# Hrb minibinder: replacements round by round

The target is Hrb, from the Terrabacteria group.

Target sequence: MIDNKAFYKLSYGLYVISSISEGKKNGQIANTVFQITSDPARIAVSINKQNLTHEYIQKSKLIGVSALSTETPLEFVGKFGFKSGRTTDKFSGVSFKAGASGVPIVLDNAASWIELKVEKEIDIDTHTIFVGKVLNSELIKDIDPMTYAYYQDVKRGKSPQTSPTHAANKNNPVKDAPKYQCSVCGFIYDPAVGDPDSGVEPGTLFEDLPKSWECPVCGVGKAKFKPLD

Starting binder, a 77-residue minibinder and the first template: DDEDEDEDEELEKMMKKFKELFNEYAEFSGDFFIEQYFEEALEEIGPEKFAKVLDDEELFEKMLELMFTKDLEELFQ

In silico complex, binder last:
Amino acid sequence: MIDNKAFYKLSYGLYVISSISEGKKNGQIANTVFQITSDPARIAVSINKQNLTHEYIQKSKLIGVSALSTETPLEFVGKFGFKSGRTTDKFSGVSFKAGASGVPIVLDNAASWIELKVEKEIDIDTHTIFVGKVLNSELIKDIDPMTYAYYQDVKRGKSPQTSPTHAANKNNPVKDAPKYQCSVCGFIYDPAVGDPDSGVEPGTLFEDLPKSWECPVCGVGKAKFKPLD
Amino acid sequence: DDEDEDEDEELEKMMKKFKELFNEYAEFSGDFFIEQYFEEALEEIGPEKFAKVLDDEELFEKMLELMFTKDLEELFQ
């Protein structure tokens, strides 16, 4: 008997996968990306055959991969994942560049990008696994990449989440201070970690946060947070 | 238990249809994890409205656009 919940323990990132064919570009979301070899570097990308980007990849043999950061807004994920490139220009208002191959590479919300030339295509019924040799890559920003688990638990925000964040200071004087959880997205404010990207240092109690402080994940105010016991 | 089995069969049919439409219209490769989207949509709008969405491709596409950022009741406006 197959228990589908067992598959939830596989770990994935979250990426924009982009390609071009006959001067037309598209991009989509995928979590099914992983590195296979290191010399030369090769990456596998699994794409649904029904997706427009699949068609473009098969024709051009080119793939752009953008590893999304934890700062990526849900609207950006929705733009690439839940709108059709057949009816919408997904690159409108999006920062991107052409790689050396001409493939579009999304720069917005990316921690890094990778340019691929497809070497093999493995037909798996409803999907194709494209195996590409890395042509170029760049670390854009040294920021945590979006995992699929983080996307589901924190950015989509429906479940309470025990924070997976690293403790910044184990001897922080606020280590026993109450943590607060966003009632909208599930983000947990931990006083021991603070919110340094917003100018809130480790050691700041929730009640000491500026009145204007907003959830770093979903943007709601302090009034939407409740204490964790 | 027999009533629970009938509900499970109906939910399973809806889940299968949802996966088929999701794979056709979403540009998000990772379909082994779409059960969470199904459960959330079903909980938010209920089985009767969800069945209408599953039978209407334009509604389904709009639901995908709204799924994470807006109230799904907007589908019926």

Structures and binding outcomes on this page are all computed; none has been measured.

## Round 1: E35P, Y37K, E40D

All three replacements fall in the binder's helix 2. In the template, Glu35 hydrogen-bonds to the target's Asn4. Tyr37 lies against the target's Phe82 and Arg156 and hydrogen-bonds to Gln152. Glu40 forms a salt bridge with the target's Arg156 and rests against Lys158.

Predicted affinity decreases, and the template stays as it is. The model gives no reliable placement for the variant, so its new contacts are unknown. Proline tends to disrupt a helix, and Lys37 brings positive charge close to Arg156; either could contribute, but the round does not separate the three.

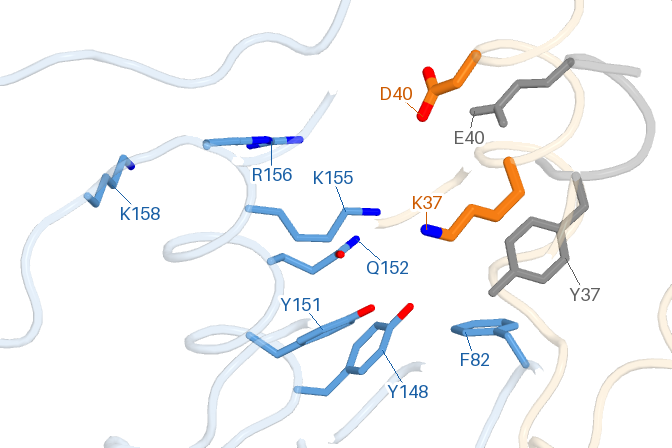
Y37K and E40D near the target's Phe82, Gln152, Arg156 and Lys158, with the old side chains gray, the new ones orange and the target's residues blue. The close-ups each come from a single predicted structure, whose polar contacts are dashed; some don't hold up in repeat predictions, and the text doesn't count them.

## Round 2: E27N, Q36F, F68V

Glu27 sits in the binder's loop after helix 1. Its side chain hydrogen-bonds to the target's Asn26 and to the backbone of Gly85, and forms a salt bridge with Lys90; its backbone pairs with Ile29 and Gly81. Gln36, in helix 2, only grazes the target's Tyr8 and Gln152. Phe68, in helix 4, lies against Phe82 and Arg156.

Predicted affinity is essentially unchanged, and the template is kept. Asn27 retains the backbone pairing and bonds to the backbone of the target's Lys83, but it has no charge to offer Lys90. Phe36 now covers Gln152, Arg156 and Lys158, while Val68 touches Glu75, Gly78 and Phe82. The new contacts may offset the lost salt bridge, though the individual effects stay hidden.

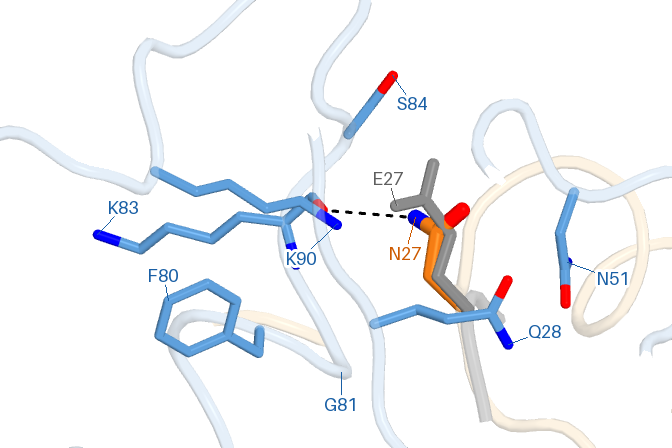
E27N, with the target's Asn51, Gly81, Lys83, Ser84 and Lys90 among the residues drawn.

## Round 3: D31L

Asp31 is at the start of the binder's helix 2, where it rests against the target's His127. Leucine replaces its negative charge with a greasy side chain.

There is no real change in predicted affinity, so the template carries on. Leu31 has no lasting contact with the target. Nearby, the binder's Phe32 picks up Tyr8 and Tyr148, while Phe33 gives up Tyr8 and Tyr12. The His127 contact therefore appears to contribute little.

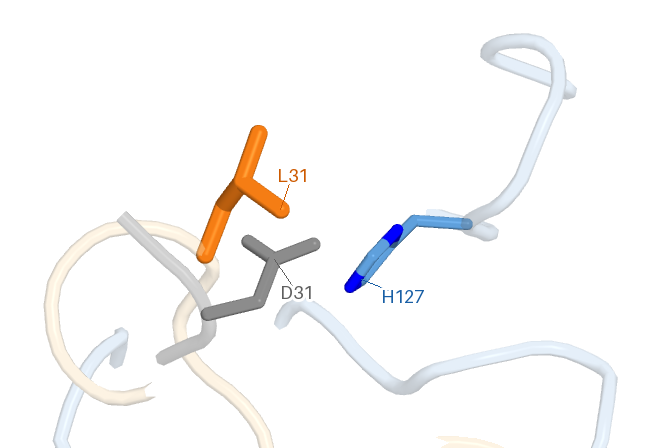
D31L beside the target's His127.

## Round 4: E40I, L64Y

Glu40 again brings its salt bridge to the target's Arg156 and its contact with Lys158. Leu64, in the binder's helix 4, only brushes Phe82.

The pair decreases predicted affinity, and the template is unchanged. No trustworthy pose comes out of the model, so new contacts cannot be described. Isoleucine carries no charge and cannot form the salt bridge, which is a likely cost, but L64Y may also play a part.

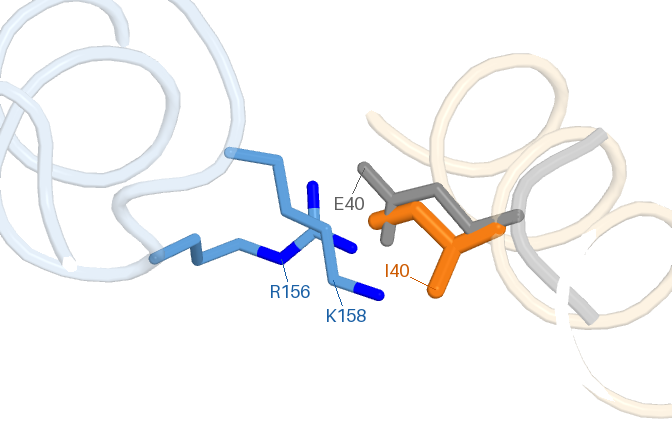
E40I laid onto the template's pose, with the target's Arg156 and Lys158.

## Round 5: Y25H

Tyr25 is near the end of the binder's helix 1 and has no lasting contact with the target. Histidine is smaller and more polar.

Predicted affinity increases, and Y25H becomes part of the template. His25 itself comes only marginally close to the target's Ser84. Elsewhere, the binder's Asp31 gains a hydrogen bond to Tyr148, and the backbones of Gly30 and Phe32 gain bonds to Asn31 and Tyr148. Phe33 loses its packing against Tyr12 and Tyr148. These shifts do not clearly explain the gain; a more polar residue may simply suit this sparsely contacted position.

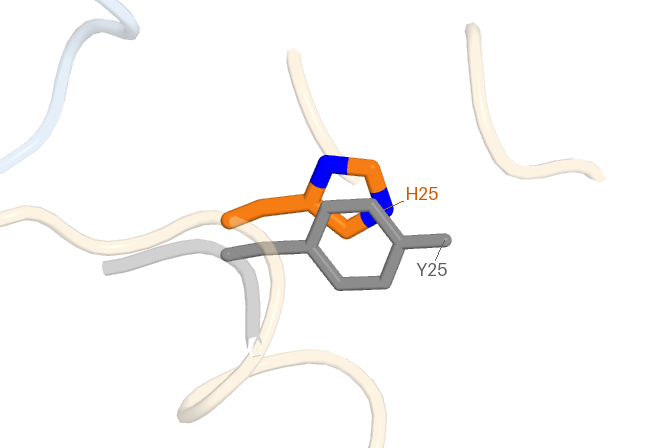
Y25H, with no target residue close enough to be drawn.

## Round 6: Y37F

In the current template, Tyr37 lies against the target's Arg156. Phenylalanine keeps the aromatic ring and drops the hydroxyl.

Predicted affinity decreases, and the replacement is not carried forward. Phe37 moves its contact from Arg156 to Phe82. At the same time, the binder's Phe28 loses the target's Tyr148 and Tyr151, and Ser29 loses its backbone pairing with Asn31. The lost aromatic packing around Phe28 is a plausible cost.

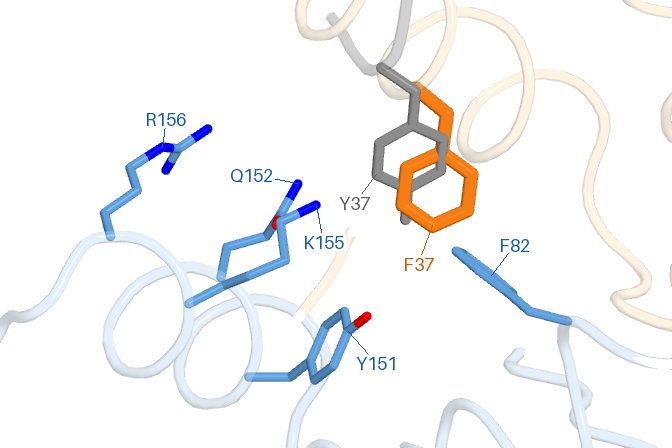
Y37F near the target's Phe82, Tyr151, Gln152 and Arg156.

## Round 7: F68P

Phe68, in the binder's helix 4, lies against the target's Leu74, Gly78, Phe82 and Tyr151. Proline is smaller and not aromatic.

Predicted affinity stays about level, and the template keeps Phe68. The whole pose shifts, leaving Pro68 without a steady contact. The binder's Asn23 gains a hydrogen bond to Asn48, and the backbone of His25 pairs with Ser84. In exchange, Ala26 and Gly30 lose backbone bonds to Asn51 and Asn31, and Phe28 loses Tyr148. The new polar contacts may balance what is given up.

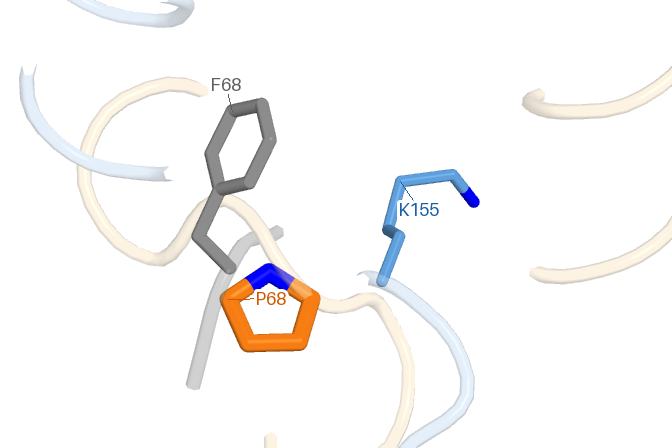
F68P near the target's Lys155, with the old binder laid onto the new pose.

## Round 8: F28H, E65V

Phe28, in the binder's loop before helix 2, sits among the target's Leu14, Ile29, Gly81, Phe82, Tyr148 and Tyr151. Glu65, in helix 4, rests against Lys83.

Predicted affinity decreases sharply, and the template is retained. His28 still meets Ile29, Gly81 and Phe82 but loses Leu14 and both tyrosines. Val65 stays against Lys83 without the negative charge. Histidine's greater polarity probably suits this largely greasy site poorly, although the two replacements are not tested apart.

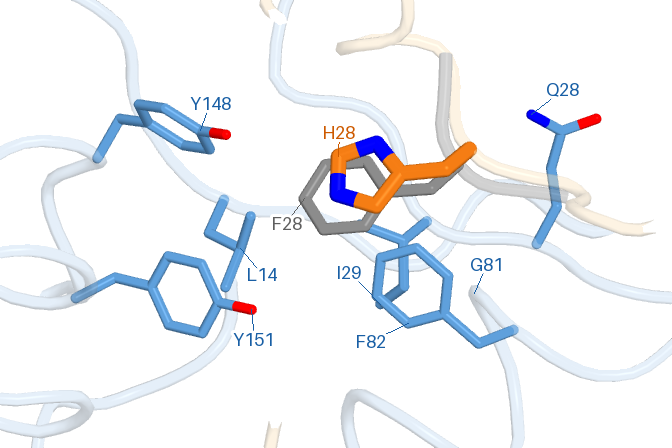
F28H among the target's Leu14, Ile29, Gly81, Phe82, Tyr148 and Tyr151.

## Round 9: F22Y, F33W, Y37R

Phe22, in the binder's helix 1, lies against the target's Phe82. In helix 2, Phe33 touches Gln152 and Lys158, and Tyr37 touches Arg156.

The trio decreases predicted affinity, and none of it enters the template. Tyr22 keeps Phe82. Trp33 covers Tyr8, Tyr148, Ala149 and Gln152, and its backbone bonds to Tyr148. Arg37, however, only skims Tyr151 and Gln152, and the binder's Glu40 loses its salt bridge with Lys158. An arginine close to the target's Arg156 may be unfavorable because both are positive, but no one replacement can be singled out.

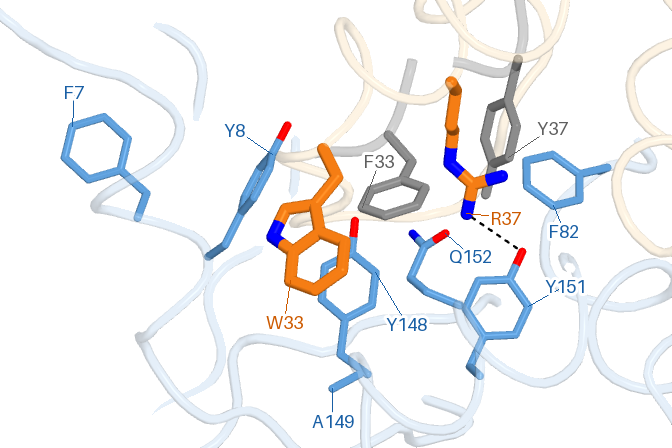
F33W and Y37R near the target's Tyr8, Tyr148, Ala149, Tyr151 and Gln152.

## Round 10: F33A

Phe33 is still in the template, touching the target's Gln152 and Lys158. Alanine removes the ring.

Predicted affinity decreases, so Phe33 remains. Ala33 contacts Tyr148 instead. The backbones of the binder's Ala26 and Gly30 lose bonds to Asn51 and Asn31, and Asp31 loses its bond to Tyr148. A smaller side chain offers less contact surface, which may account for the drop in this setting.

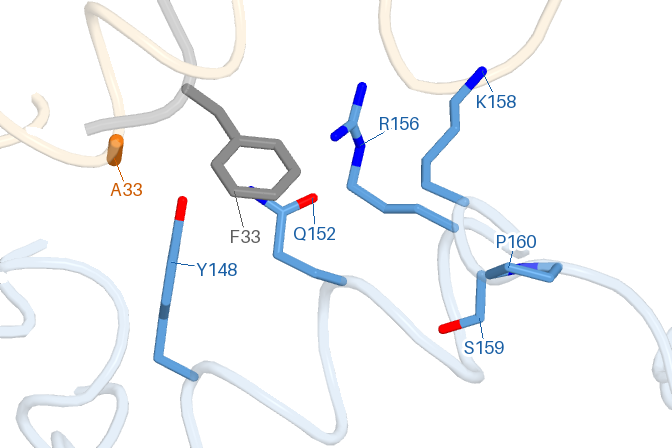
F33A near the target's Tyr148, Gln152 and Lys158.

## Round 11: F33A, Y37F, F68P

These three replacements have each been made alone on this same template. Phe33 touches the target's Gln152 and Lys158; Tyr37 touches Arg156; Phe68 meets Leu74, Gly78, Phe82 and Tyr151.

Together they increase predicted affinity, and all three join the template. Ala33 contacts Tyr148, Phe37 lies against both Phe82 and Tyr151, and Pro68 touches Gly78 and Phe82. Asn23 also gains a hydrogen bond to Asn48. Since none of the three raises predicted affinity alone, the benefit belongs to the combination. Phe37's contact with Tyr151, absent when Y37F is made alone, may be part of it.

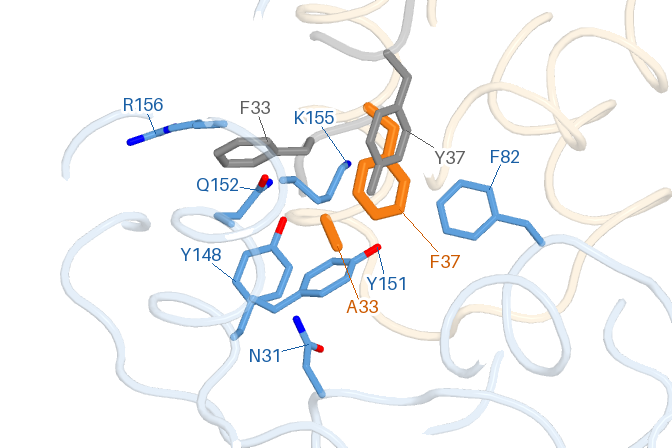
F33A and Y37F near the target's Phe82, Tyr148, Tyr151, Gln152 and Arg156.

## Round 12: E27V, S29L, A33Y

In the loop, Glu27's side chain hydrogen-bonds to the target's Asn26 and Thr53 and to the backbone of Leu52, Thr53 and Gly85, and it forms a salt bridge with Lys90. Ser29's side chain bonds to Gln28, Asn51 and the backbone of Asn48, while its backbone pairs with Ile29 and Asn31. Ala33 touches Tyr148.

Predicted affinity falls by a wide margin, and the template stands. The variant has no dependable pose. Valine and leucine cannot supply the side-chain hydrogen bonds or the charge, a probable loss here, though A33Y is also in the mix.

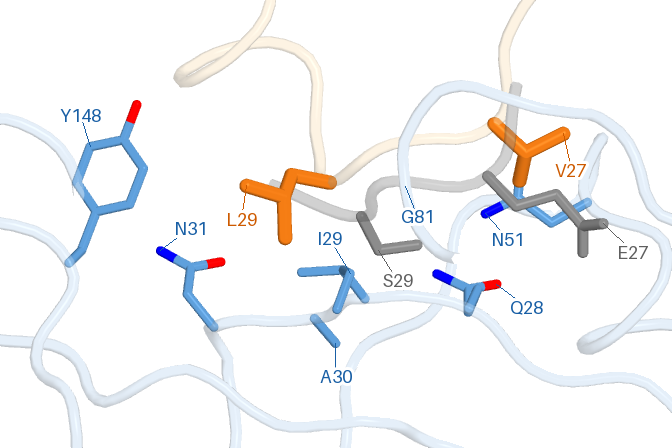
E27V and S29L near the target's Gln28, Ile29, Ala30, Asn31, Asn51 and Gly81.

## Round 13: F28A, L64E

Phe28 fills its place against the target's Leu14, Ile29, Gly81, Phe82 and Tyr151. Leu64 merely grazes Phe82.

The result is a large decrease in predicted affinity, with no change to the template. The model cannot place this variant reliably. Alanine is far too small to replace phenylalanine's contacts, which likely matters, but L64E is not ruled out as a contributor.

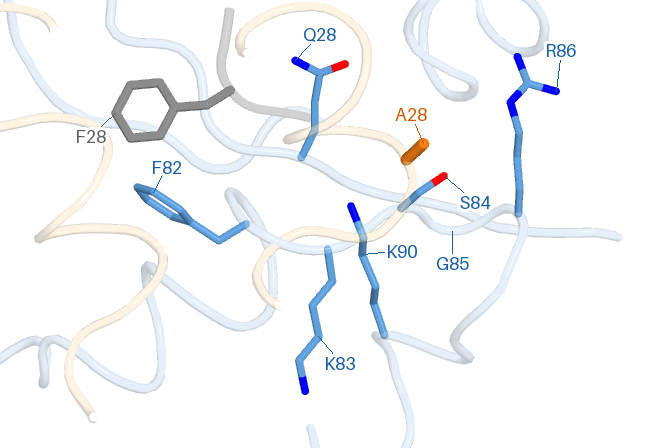
F28A laid onto the template's pose, with the target's Gln28, Phe82, Ser84 and Gly85 among the residues drawn.

## Round 14: F22V, M67L

Phe22 in the binder's helix 1 and Met67 in its helix 4 both lie against the target's Phe82.

Predicted affinity decreases greatly, and both original residues stay in the template. Val22 loses its steady contact, whereas Leu67 keeps Phe82 and gains a backbone bond to Lys155. The binder's Phe28 also loses Leu14 and Tyr151. Valine is smaller and has no aromatic ring to set against Phe82, so F22V is the likelier problem, without being proven so.

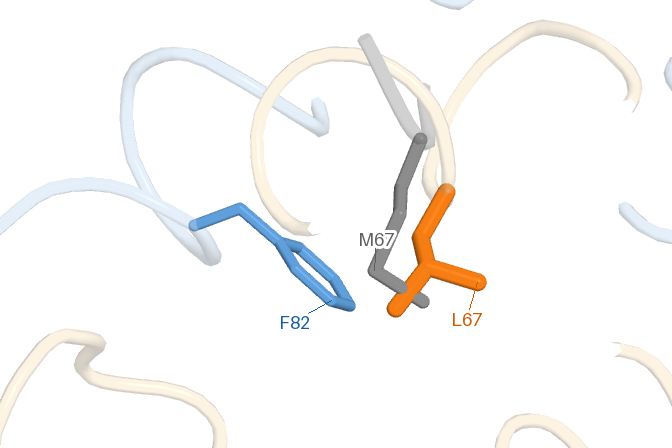
M67L against the target's Phe82.

## Round 15: K70G, L72Y

Lys70 and Leu72 lie in the loop beyond the binder's helix 4, and neither has a lasting contact with the target.

Predicted affinity increases, and both replacements enter the template. Gly70 comes only marginally near Lys155, and Tyr72 still touches nothing steadily. Elsewhere, Phe32 gains Tyr12, Phe37 gains Tyr148, and Met67's backbone bonds to Lys155; Phe28 loses Tyr151. Removing a positive charge near Lys155 may help, but the contacts do not settle the cause or divide the credit.

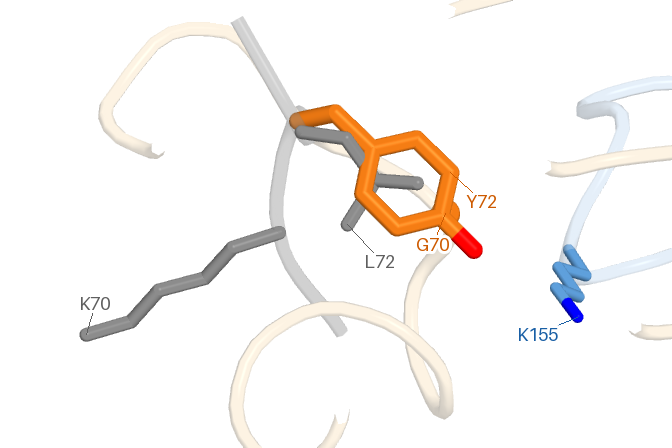
K70G and L72Y near the target's Lys155, with the old binder laid onto the new pose.

## The resulting design

The template after Round 15 is the best design of the run, with predicted affinity far above that of the starting binder. It carries Y25H, F33A, Y37F, F68P, K70G and L72Y.

Final binder sequence: DDEDEDEDEELEKMMKKFKELFNEHAEFSGDFAIEQFFEEALEEIGPEKFAKVLDDEELFEKMLELMPTGDYEELFQ

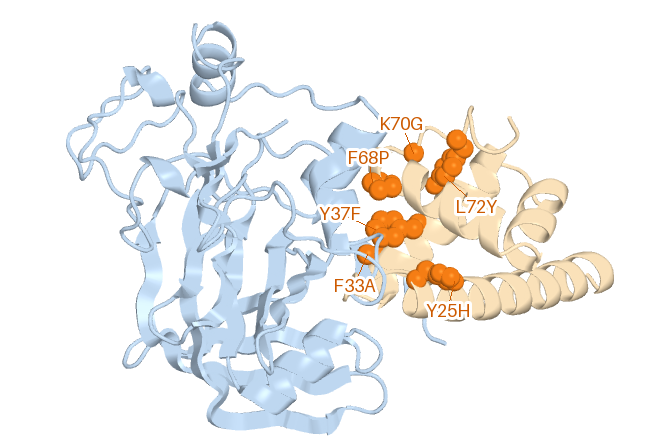
The whole final complex, with the target pale blue, the binder pale orange and the side chains that differ from the start shown as orange spheres.

## What this target wants from a binder

The predictions favor a large aromatic at position 28, set among the target's Leu14, Ile29, Gly81, Phe82 and Tyr148. Histidine and alanine there both accompany large losses, though each has a partner replacement. Position 22 favors an aromatic against Phe82; valine appears in a losing pair.

The loop also needs polar side chains. Glu27 serves Lys90 and nearby hydrogen-bonding groups, and Ser29 bonds to Gln28, Asn51 and the backbone of Asn48. Greasy replacements at both positions accompany a large loss. Asparagine at 27 appears in a round with no net change, so glutamate is favored rather than strictly required.

In helix 2, Glu40 suits the positive Lys155 and Arg156; aspartate and isoleucine there occur only in losing sets. Position 37 favors an aromatic, while lysine and arginine, also tested only in company, fare poorly. Its best partner depends on context: Phe37 pays off with Ala33 and Pro68, not alone.

Some positions are more forgiving. Leucine at 31 changes little, as does proline at 68 on its own. At 25, histidine is favored over tyrosine, though the contacts do not show why. The main things to avoid are shrinking the aromatics at 22 and 28, stripping polar groups from 27 and 29, and adding positive charge beside Lys155 and Arg156.